The starting design is an antibody Fv that lies along a helix, and the loop just after it, on the small subunit of exodeoxyribonuclease VII from Gammaproteobacteria. None of the designs here has been made or assayed, so both their structures and their effects on binding are predictions.

Target sequence: MSRDTYEANIAFIEQTVKRLERNEVSIDELETLAREFADARKFCADRLTRIESVVQATLGAEEDQSGERT

Starting design: VH: QVQLVQSGAEVKKPGSSVKVSCKASGGQGISAEISWVRQAPGQGLEYLGWIEFYDGETKYNEKFKGRVTITADKSTSTAYMELSSLRSEDTAVYYCARDYFTLLSFTPMGYWGQGTMVTVSS VL: DVVMTQSPLSLPVTLGQPASISCRSSQSVLNILGNDNLYWFQQRPGQSPRRLIYKASNRDSGVPDRFSGSGSGTDFTLKISRVEAEDVGVYYCMQHIQGSYTFGQGTKLEIK

In silico complex, binder last:
Amino acid sequence: MSRDTYEANIAFIEQTVKRLERNEVSIDELETLAREFADARKFCADRLTRIESVVQATLGAEEDQSGERT
Amino acid sequence: QVQLVQSGAEVKKPGSSVKVSCKASGGQGISAEISWVRQAPGQGLEYLGWIEFYDGETKYNEKFKGRVTITADKSTSTAYMELSSLRSEDTAVYYCARDYFTLLSFTPMGYWGQGTMVTVSS
Amino acid sequence: DVVMTQSPLSLPVTLGQPASISCRSSQSVLNILGNDNLYWFQQRPGQSPRRLIYKASNRDSGVPDRFSGSGSGTDFTLKISRVEAEDVGVYYCMQHIQGSYTFGQGTKLEIK
């Protein structure tokens, strides 16, 4: 499945941790897996940062509008 | 926090099947693994298999392959374990257990259900 | 398959004295992350199992500090520094390397 959503990237991270804990990843796979893991972590972190920025902008715009109307 | 509530006790005849349910509530994260473990009277703990709720992946103890089927209903947060071709040796308390999982930390069997007594007698 | 062997299988202990339970695996349970996939469970009479120790030496939340786990690779120990009446029950070690769980036979702790 494509990892185009926050949920899919979280699921990949969680499943990768389980595979590593269980020794279900060969040494030959580790470099590729580590890169994909880092990509998934970055995807989720970037998504959360964008959400925080949108929420702050929205709350700031609401406060400015609310203050002008009072 | 996490609670696992199992279905009630069952009395079965040899050759029949039993299906035990385990409803999970209060968990965190996208994935959740439910494991099944049994304990015959006066005996130790015996692993049967597990299911991952997110994708339905299962793994079974080879001793029970062909007799155990583990399924999950994501919409009700309920896992099921079905044991077929019952024998008197299958008389046991059946437990479900859930992993304790956060973003980067996985530890198995951190939460346990209350157990379901299954008695197989003629 | 990984075989888990506990000793002793029966452990009578005087109240207030220390107790020690050994667990040996037939092969290393060390994973690629450097963690020993070794867990300890307590089952009090008539109750469901309760996890005490995860990854060989880490106490679960709410577990008294008189319980400690140690060891690595294939040899592991659970210690109770001063046994209390509530510690009566059966103790199991467990491993989960390669996605399959194996329990030891259990050690029954009793107050003598």

Numbering is sequential along each chain and follows no antibody scheme. Antibody residues are marked heavy-chain or light-chain, and all others belong to the target.

Heavy-chain Ile30, Ser31, Tyr54 and Phe101 cover the helix from Glu7 to Lys18. Heavy-chain Glu52 and Asp99 pair with Lys18, Glu33 of the same chain pairs with Arg22, and heavy-chain Lys59 pairs with Glu24. The light chain wraps the end of the helix, hydrogen bonding to Glu21, Arg22 and Asn23 and resting against Leu20 and Leu30.

Round 1 makes light-chain H96N/G99S in CDR-L3, where the histidine only grazes Arg22 and the glycine hardly reaches Arg22 and Glu24. The pair is predicted to be beneficial and becomes the running best. The asparagine rests against Arg22, the serine hydrogen bonds to Arg22 and Glu24, and heavy-chain Ser31 gains a bond to Lys18. A hydroxyl can both donate and accept hydrogen bonds, which plausibly suits a spot between opposite charges, although neither change is tried alone.

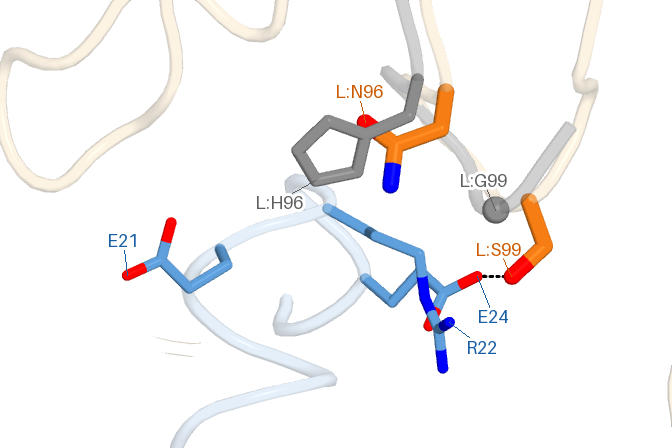
Light-chain H96N/G99S beside target Glu21, Arg22 and Glu24, with old side chains gray, new ones orange and target residues blue. Here and below, any dashes link polar atoms that lie close in one sampled model; the text follows the consensus of the predictions, so the two can differ.

Round 2 combines heavy-chain F106Y with light-chain Q98G. The phenylalanine lies across Lys18, Glu21 and Arg22, while the glutamine bonds to the backbones of Arg22 and Asn23. The result is predicted to be neutral, so neither change is kept. The tyrosine trades packing on Arg22 for a hydrogen bond, and the glycine retains only the backbone link to Arg22, which needs no side chain. Gains and losses may roughly cancel.

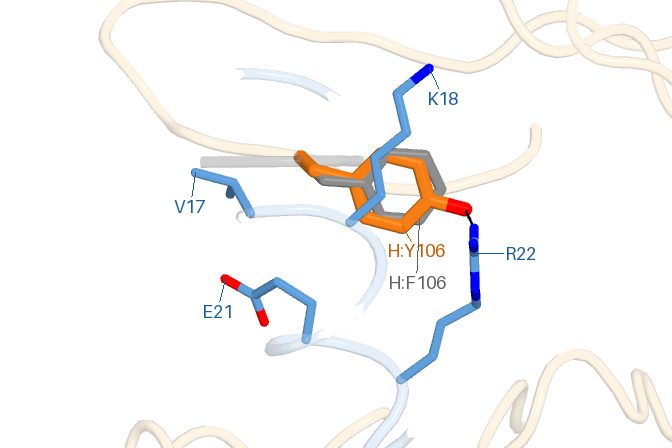
Heavy-chain F106Y with target Val17, Lys18, Glu21 and Arg22.

In round 3, heavy-chain D55Y replaces an aspartate that brushes Gln15, and light-chain N37D replaces an asparagine bonded to the Glu21 backbone. This too is predicted to be neutral, and the running best stands. The tyrosine covers Ala11 and Gln15 and bonds to the Phe12 backbone. That gain is perhaps offset because the new aspartate puts negative charge beside Glu21 and heavy-chain Glu52 loses its salt bridge to Lys18.

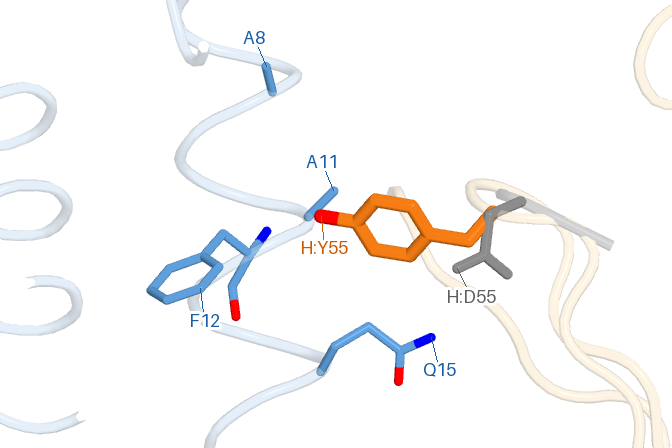
Heavy-chain D55Y with target Ala8, Ala11, Phe12 and Gln15.

Round 4 tries light-chain N31Y/S99Q. The asparagine sits against Glu21 and bonds to its backbone, and the serine links Arg22 and Glu24. Together the changes are predicted to be strongly deleterious and are dropped. The complex cannot be modelled reliably, so the new contacts are unknown. Larger side chains may crowd one or both of these polar sites.

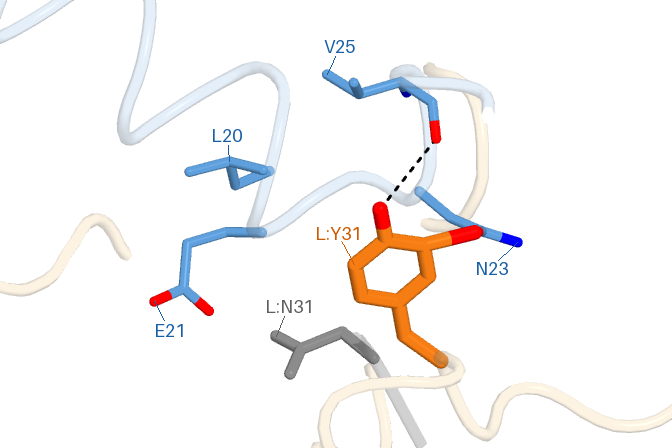
Light-chain N31Y with target Leu20, Glu21, Asn23 and Val25.

Round 5 makes light-chain I32T/L33I/Y101F. The isoleucine touches Leu20 and Leu30, the leucine touches Leu20 and Glu21, and the tyrosine hydrogen bonds to Arg22. The set is predicted to be deleterious and is left behind. The first two positions let go of the target's leucines, and the phenylalanine, lacking a hydroxyl, makes no lasting contact. Heavy-chain packing on Lys18 and Arg22 also thins, so the cost may be spread over several losses.

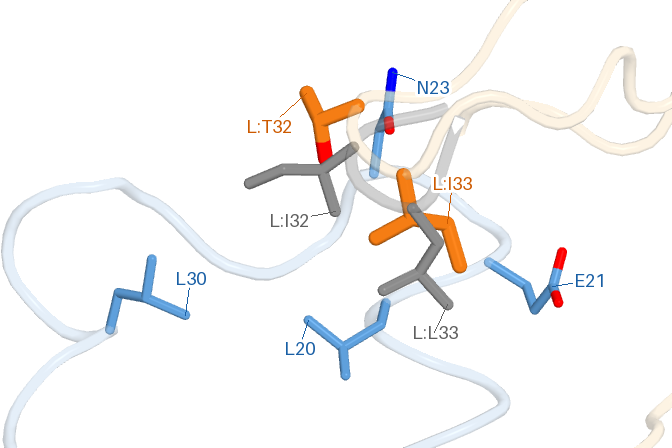
Light-chain I32T/L33I with target Leu20, Glu21, Asn23 and Leu30.

Round 6, light-chain N96R/Y101R, alters two neighbors of Arg22, one resting against it and one hydrogen bonded to it. It is predicted to be strongly deleterious and is discarded. No trustworthy structure emerges, but repulsion is a reasonable inference, since two long, positive side chains now occupy the site that receives a target arginine.

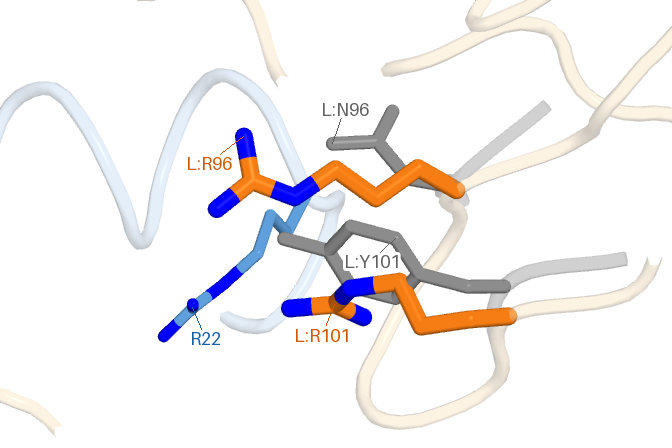
Light-chain N96R/Y101R with target Arg22.

Round 7 pairs heavy-chain D55H, at the fringe of Gln15, with light-chain L30Y, where the leucine's backbone bonds to Asn23. The effect is predicted to be neutral, leaving the running best in place. The histidine hydrogen bonds to Gln15, while heavy-chain Ser31 rearranges its contacts and heavy-chain Glu52 parts from Lys18. The tyrosine preserves the Asn23 bond, presumably because that contact depends little on the side chain.

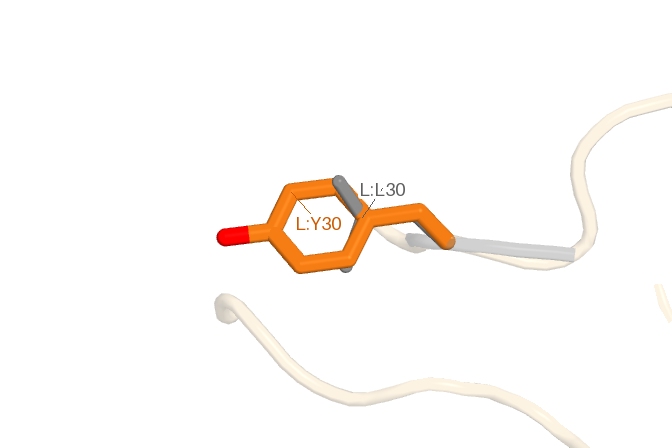
Light-chain L30Y, with no target residue near enough to be drawn.

Round 8 brings heavy-chain I30P and light-chain S99R. The isoleucine lies on Glu7, Ile10 and Ala11 and bonds to Glu14 through its backbone, while the serine bonds to Arg22 and Glu24. This variant is predicted to be deleterious and is not kept. Proline maintains the packing but has no backbone NH to offer Glu14. The arginine forms a salt bridge with Glu24 yet brings positive charge close to Arg22. Either drawback could account for the decline.

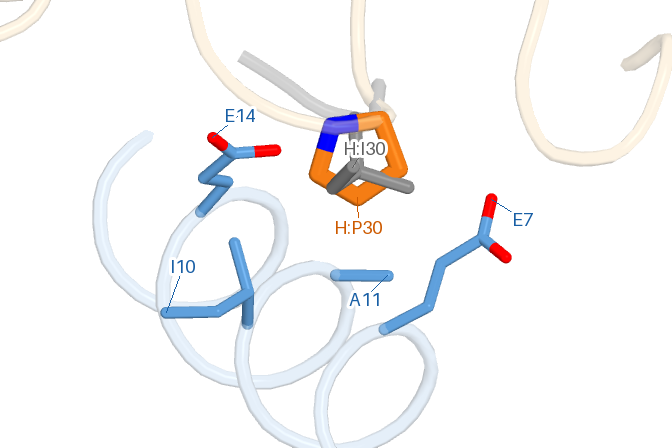
Heavy-chain I30P with target Glu7, Ile10, Ala11 and Glu14.

In round 9, heavy-chain E52S replaces a salt-bridge partner of Lys18, and light-chain L33R replaces the leucine against Leu20 and Glu21. The combination is predicted to be strongly deleterious and is set aside. The antibody's placement is too uncertain to read. Removing an acid beside Lys18 might matter, but that salt bridge also disappears in two earlier neutral rounds, so its loss is an incomplete explanation.

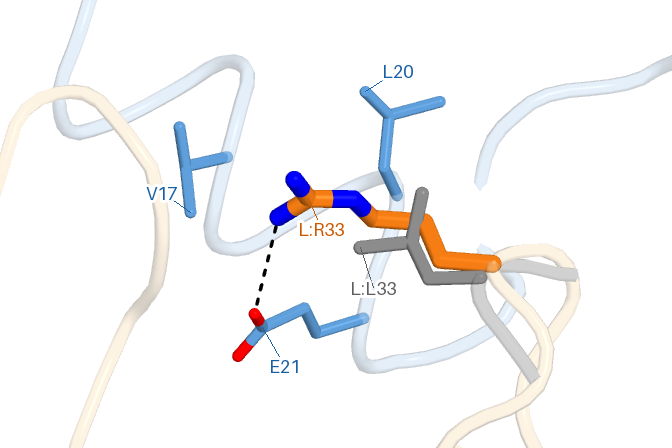
Light-chain L33R with target Val17, Leu20 and Glu21.

Round 10 makes heavy-chain S31H/Y54F/D55F. The serine hydrogen bonds to Glu14 and Lys18, the tyrosine rests on Ala11, and the aspartate skims Gln15. The trio is predicted to be deleterious, and the running best holds. The new rings spread over more of the helix, including Ala8 and Phe12. However, the histidine keeps only a side-chain bond to Glu14 from the serine's network, and heavy-chain Glu52 loses Lys18. Broader packing apparently fails to replace those polar contacts.

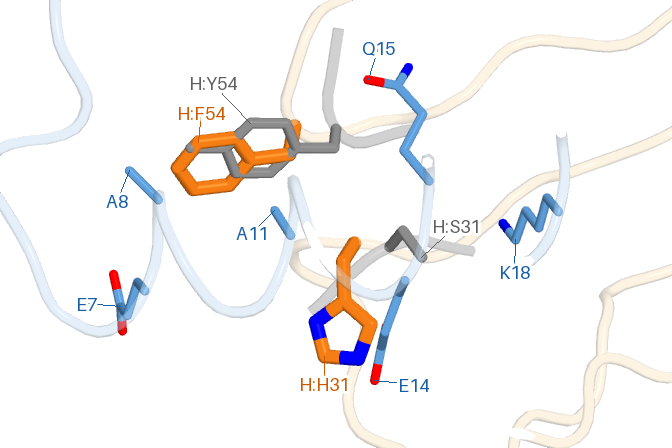
Heavy-chain S31H/Y54F with target Glu7, Ala8, Ala11, Glu14, Gln15 and Lys18.

Round 11 tries heavy-chain Y54R/S105R, changing the tyrosine on Ala11 and a serine that scarcely meets Val17 and Glu21. It is predicted to be strongly deleterious and goes no further. Without a dependable model, the cause stays open. Bulky, charged side chains may be hard to accommodate near nonpolar Ala11 or Val17, even with target glutamates close by.

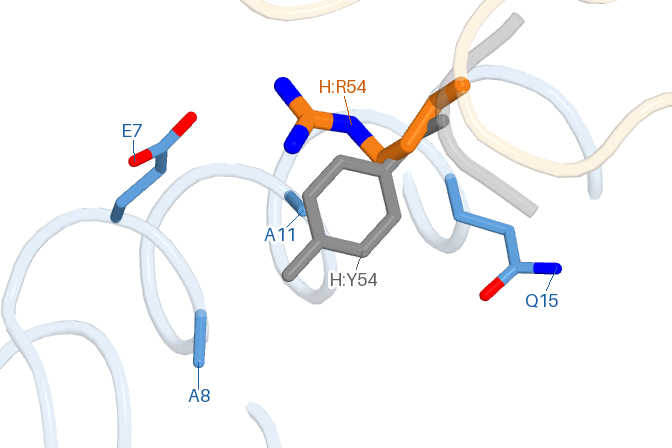
Heavy-chain Y54R with target Glu7, Ala8, Ala11 and Gln15.

Round 12 joins heavy-chain S105H, at that same marginal serine, to light-chain L33R, at the leucine on Leu20 and Glu21. The pair is predicted to be neutral and is not adopted. The histidine only grazes Glu21, while the arginine keeps the leucine's contacts, probably through its aliphatic stem, and adds a salt bridge to Glu21. This suggests that the drop in round 9 involves heavy-chain E52S, alone or in combination.

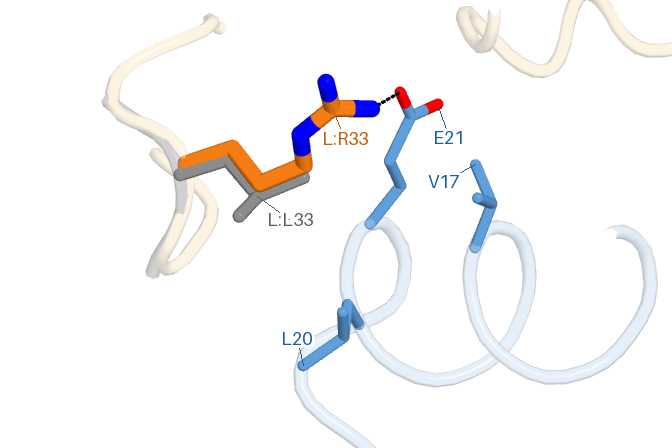
Light-chain L33R beside target Val17, Leu20 and Glu21.

Round 13 makes heavy-chain G29S, at a glycine just within reach of Glu14, and light-chain N96D, at the asparagine against Arg22. The outcome is predicted to be neutral, so the running best is unchanged. Both new residues keep much the same contacts. The aspartate forms no salt bridge with Arg22, a reminder that neighboring opposite charges also need suitable geometry.

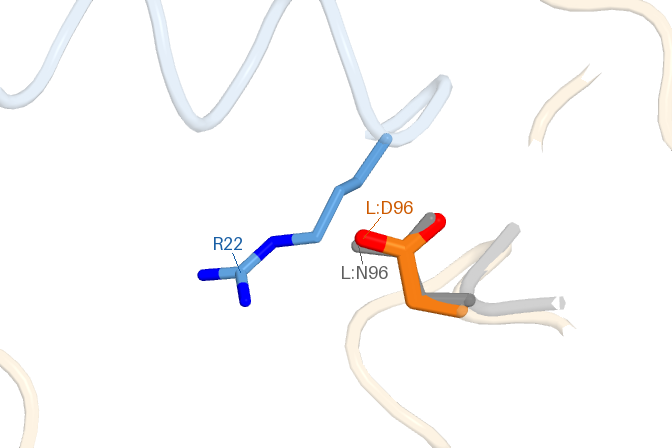
Light-chain N96D with target Arg22.

Round 14 combines heavy-chain I30H with light-chain K55V/S99W. The isoleucine covers Glu7, Ile10 and Ala11, the lysine pairs with Glu21, and the serine bonds to Arg22 and Glu24. These changes are predicted to be strongly deleterious and are rejected. No reliable arrangement is found. Altering a nonpolar contact, removing a charge partner and putting a large ring in a small polar site could each contribute.

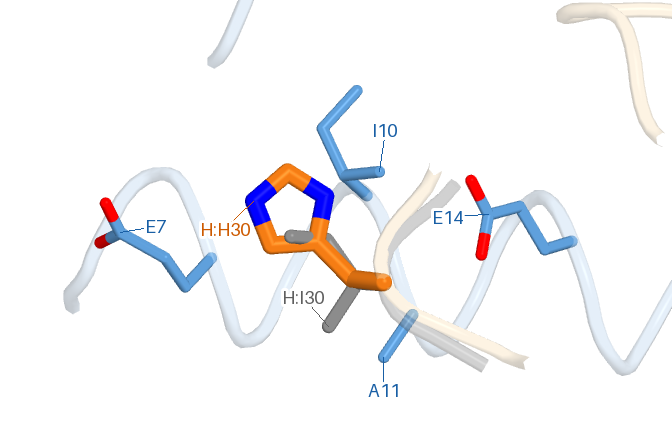
Heavy-chain I30H with target Glu7, Ile10, Ala11 and Glu14.

Round 15 makes heavy-chain L103G and light-chain I32H. The leucine has no persistent target contact, whereas the isoleucine lies against Leu20 and Leu30. The pair is predicted to be beneficial and becomes the running best. The histidine leaves those leucines for Asn23, keeping its backbone bond there. Heavy-chain Asp55 gains a bond to Gln15, and light-chain Leu30 loses one to Asn23. These contacts do not clearly explain the gain, though glycine may let CDR-H3 settle differently.

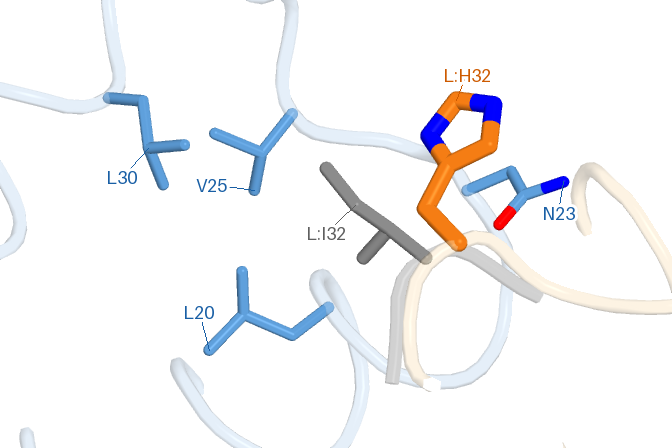
Light-chain I32H with target Leu20, Asn23, Val25 and Leu30.

Round 16 makes heavy-chain F101V/F106W and light-chain H32I. The first phenylalanine touches Glu14, Val17 and Lys18, the second spans Lys18, Glu21 and Arg22, and the histidine rests on Asn23. The set is predicted to be beneficial and is kept. The valine touches only Glu14, the tryptophan spans the same residues as its predecessor, and the restored isoleucine regains Leu20 and Leu30. Heavy-chain Leu104 now reaches Phe37. A repacked CDR-H3 and the recovered nonpolar contact may both help, but their shares cannot be separated.

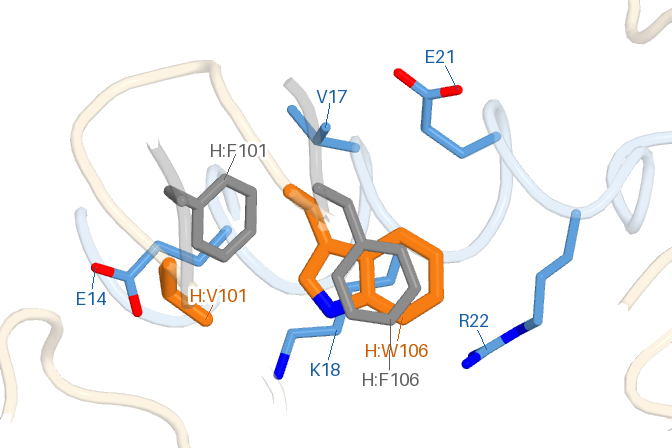
Heavy-chain F101V/F106W with target Glu14, Val17, Lys18, Glu21 and Arg22.

The round 16 design ranks highest overall and is predicted to be far better than the start. It carries heavy-chain F101V/L103G/F106W and light-chain H96N/G99S, and its interface is modelled with moderate confidence.

Final design: VH: QVQLVQSGAEVKKPGSSVKVSCKASGGQGISAEISWVRQAPGQGLEYLGWIEFYDGETKYNEKFKGRVTITADKSTSTAYMELSSLRSEDTAVYYCARDYVTGLSWTPMGYWGQGTMVTVSS VL: DVVMTQSPLSLPVTLGQPASISCRSSQSVLNILGNDNLYWFQQRPGQSPRRLIYKASNRDSGVPDRFSGSGSGTDFTLKISRVEAEDVGVYYCMQNIQSSYTFGQGTKLEIK

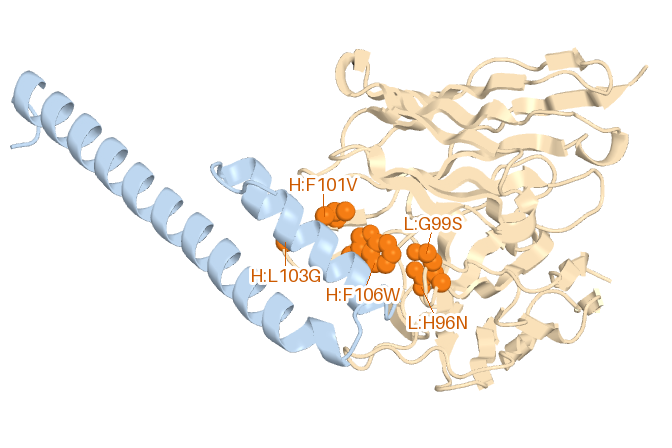
The whole final complex, with the target pale blue, the antibody pale orange and side chains that differ from the start as orange spheres.

The predictions favor a binder that surrounds the target's charged residues with matching partners. Lys18 takes the acids of heavy-chain Glu52 and Asp99. Arg22 takes heavy-chain Glu33, the rings of heavy-chain Trp50 and Trp106, and the hydroxyl of light-chain Tyr101. Glu21 takes light-chain Lys55 and Asn31, and Glu24 takes heavy-chain Lys59. Small hydroxyl side chains appear to suit heavy-chain position 31 and light-chain position 99, each linking a target acid and base. Nonpolar heavy-chain Ile30 and Leu104 and light-chain Ile32 cover Ile10, Phe37 and the Leu20/Leu30 patch, respectively, and the preferred CDR-H3 has smaller residues at 101 and 103.

Because the changes always come in groups, the cautions are inferences. The predictions disfavor positive charge around Arg22, bulk at either bridging serine or at light-chain position 31, and proline where the backbone bonds to Glu14. Extra contact from heavy-chain position 55 brings no predicted gain in any combination tried, so touching more of this target is no substitute for preserving its polar network.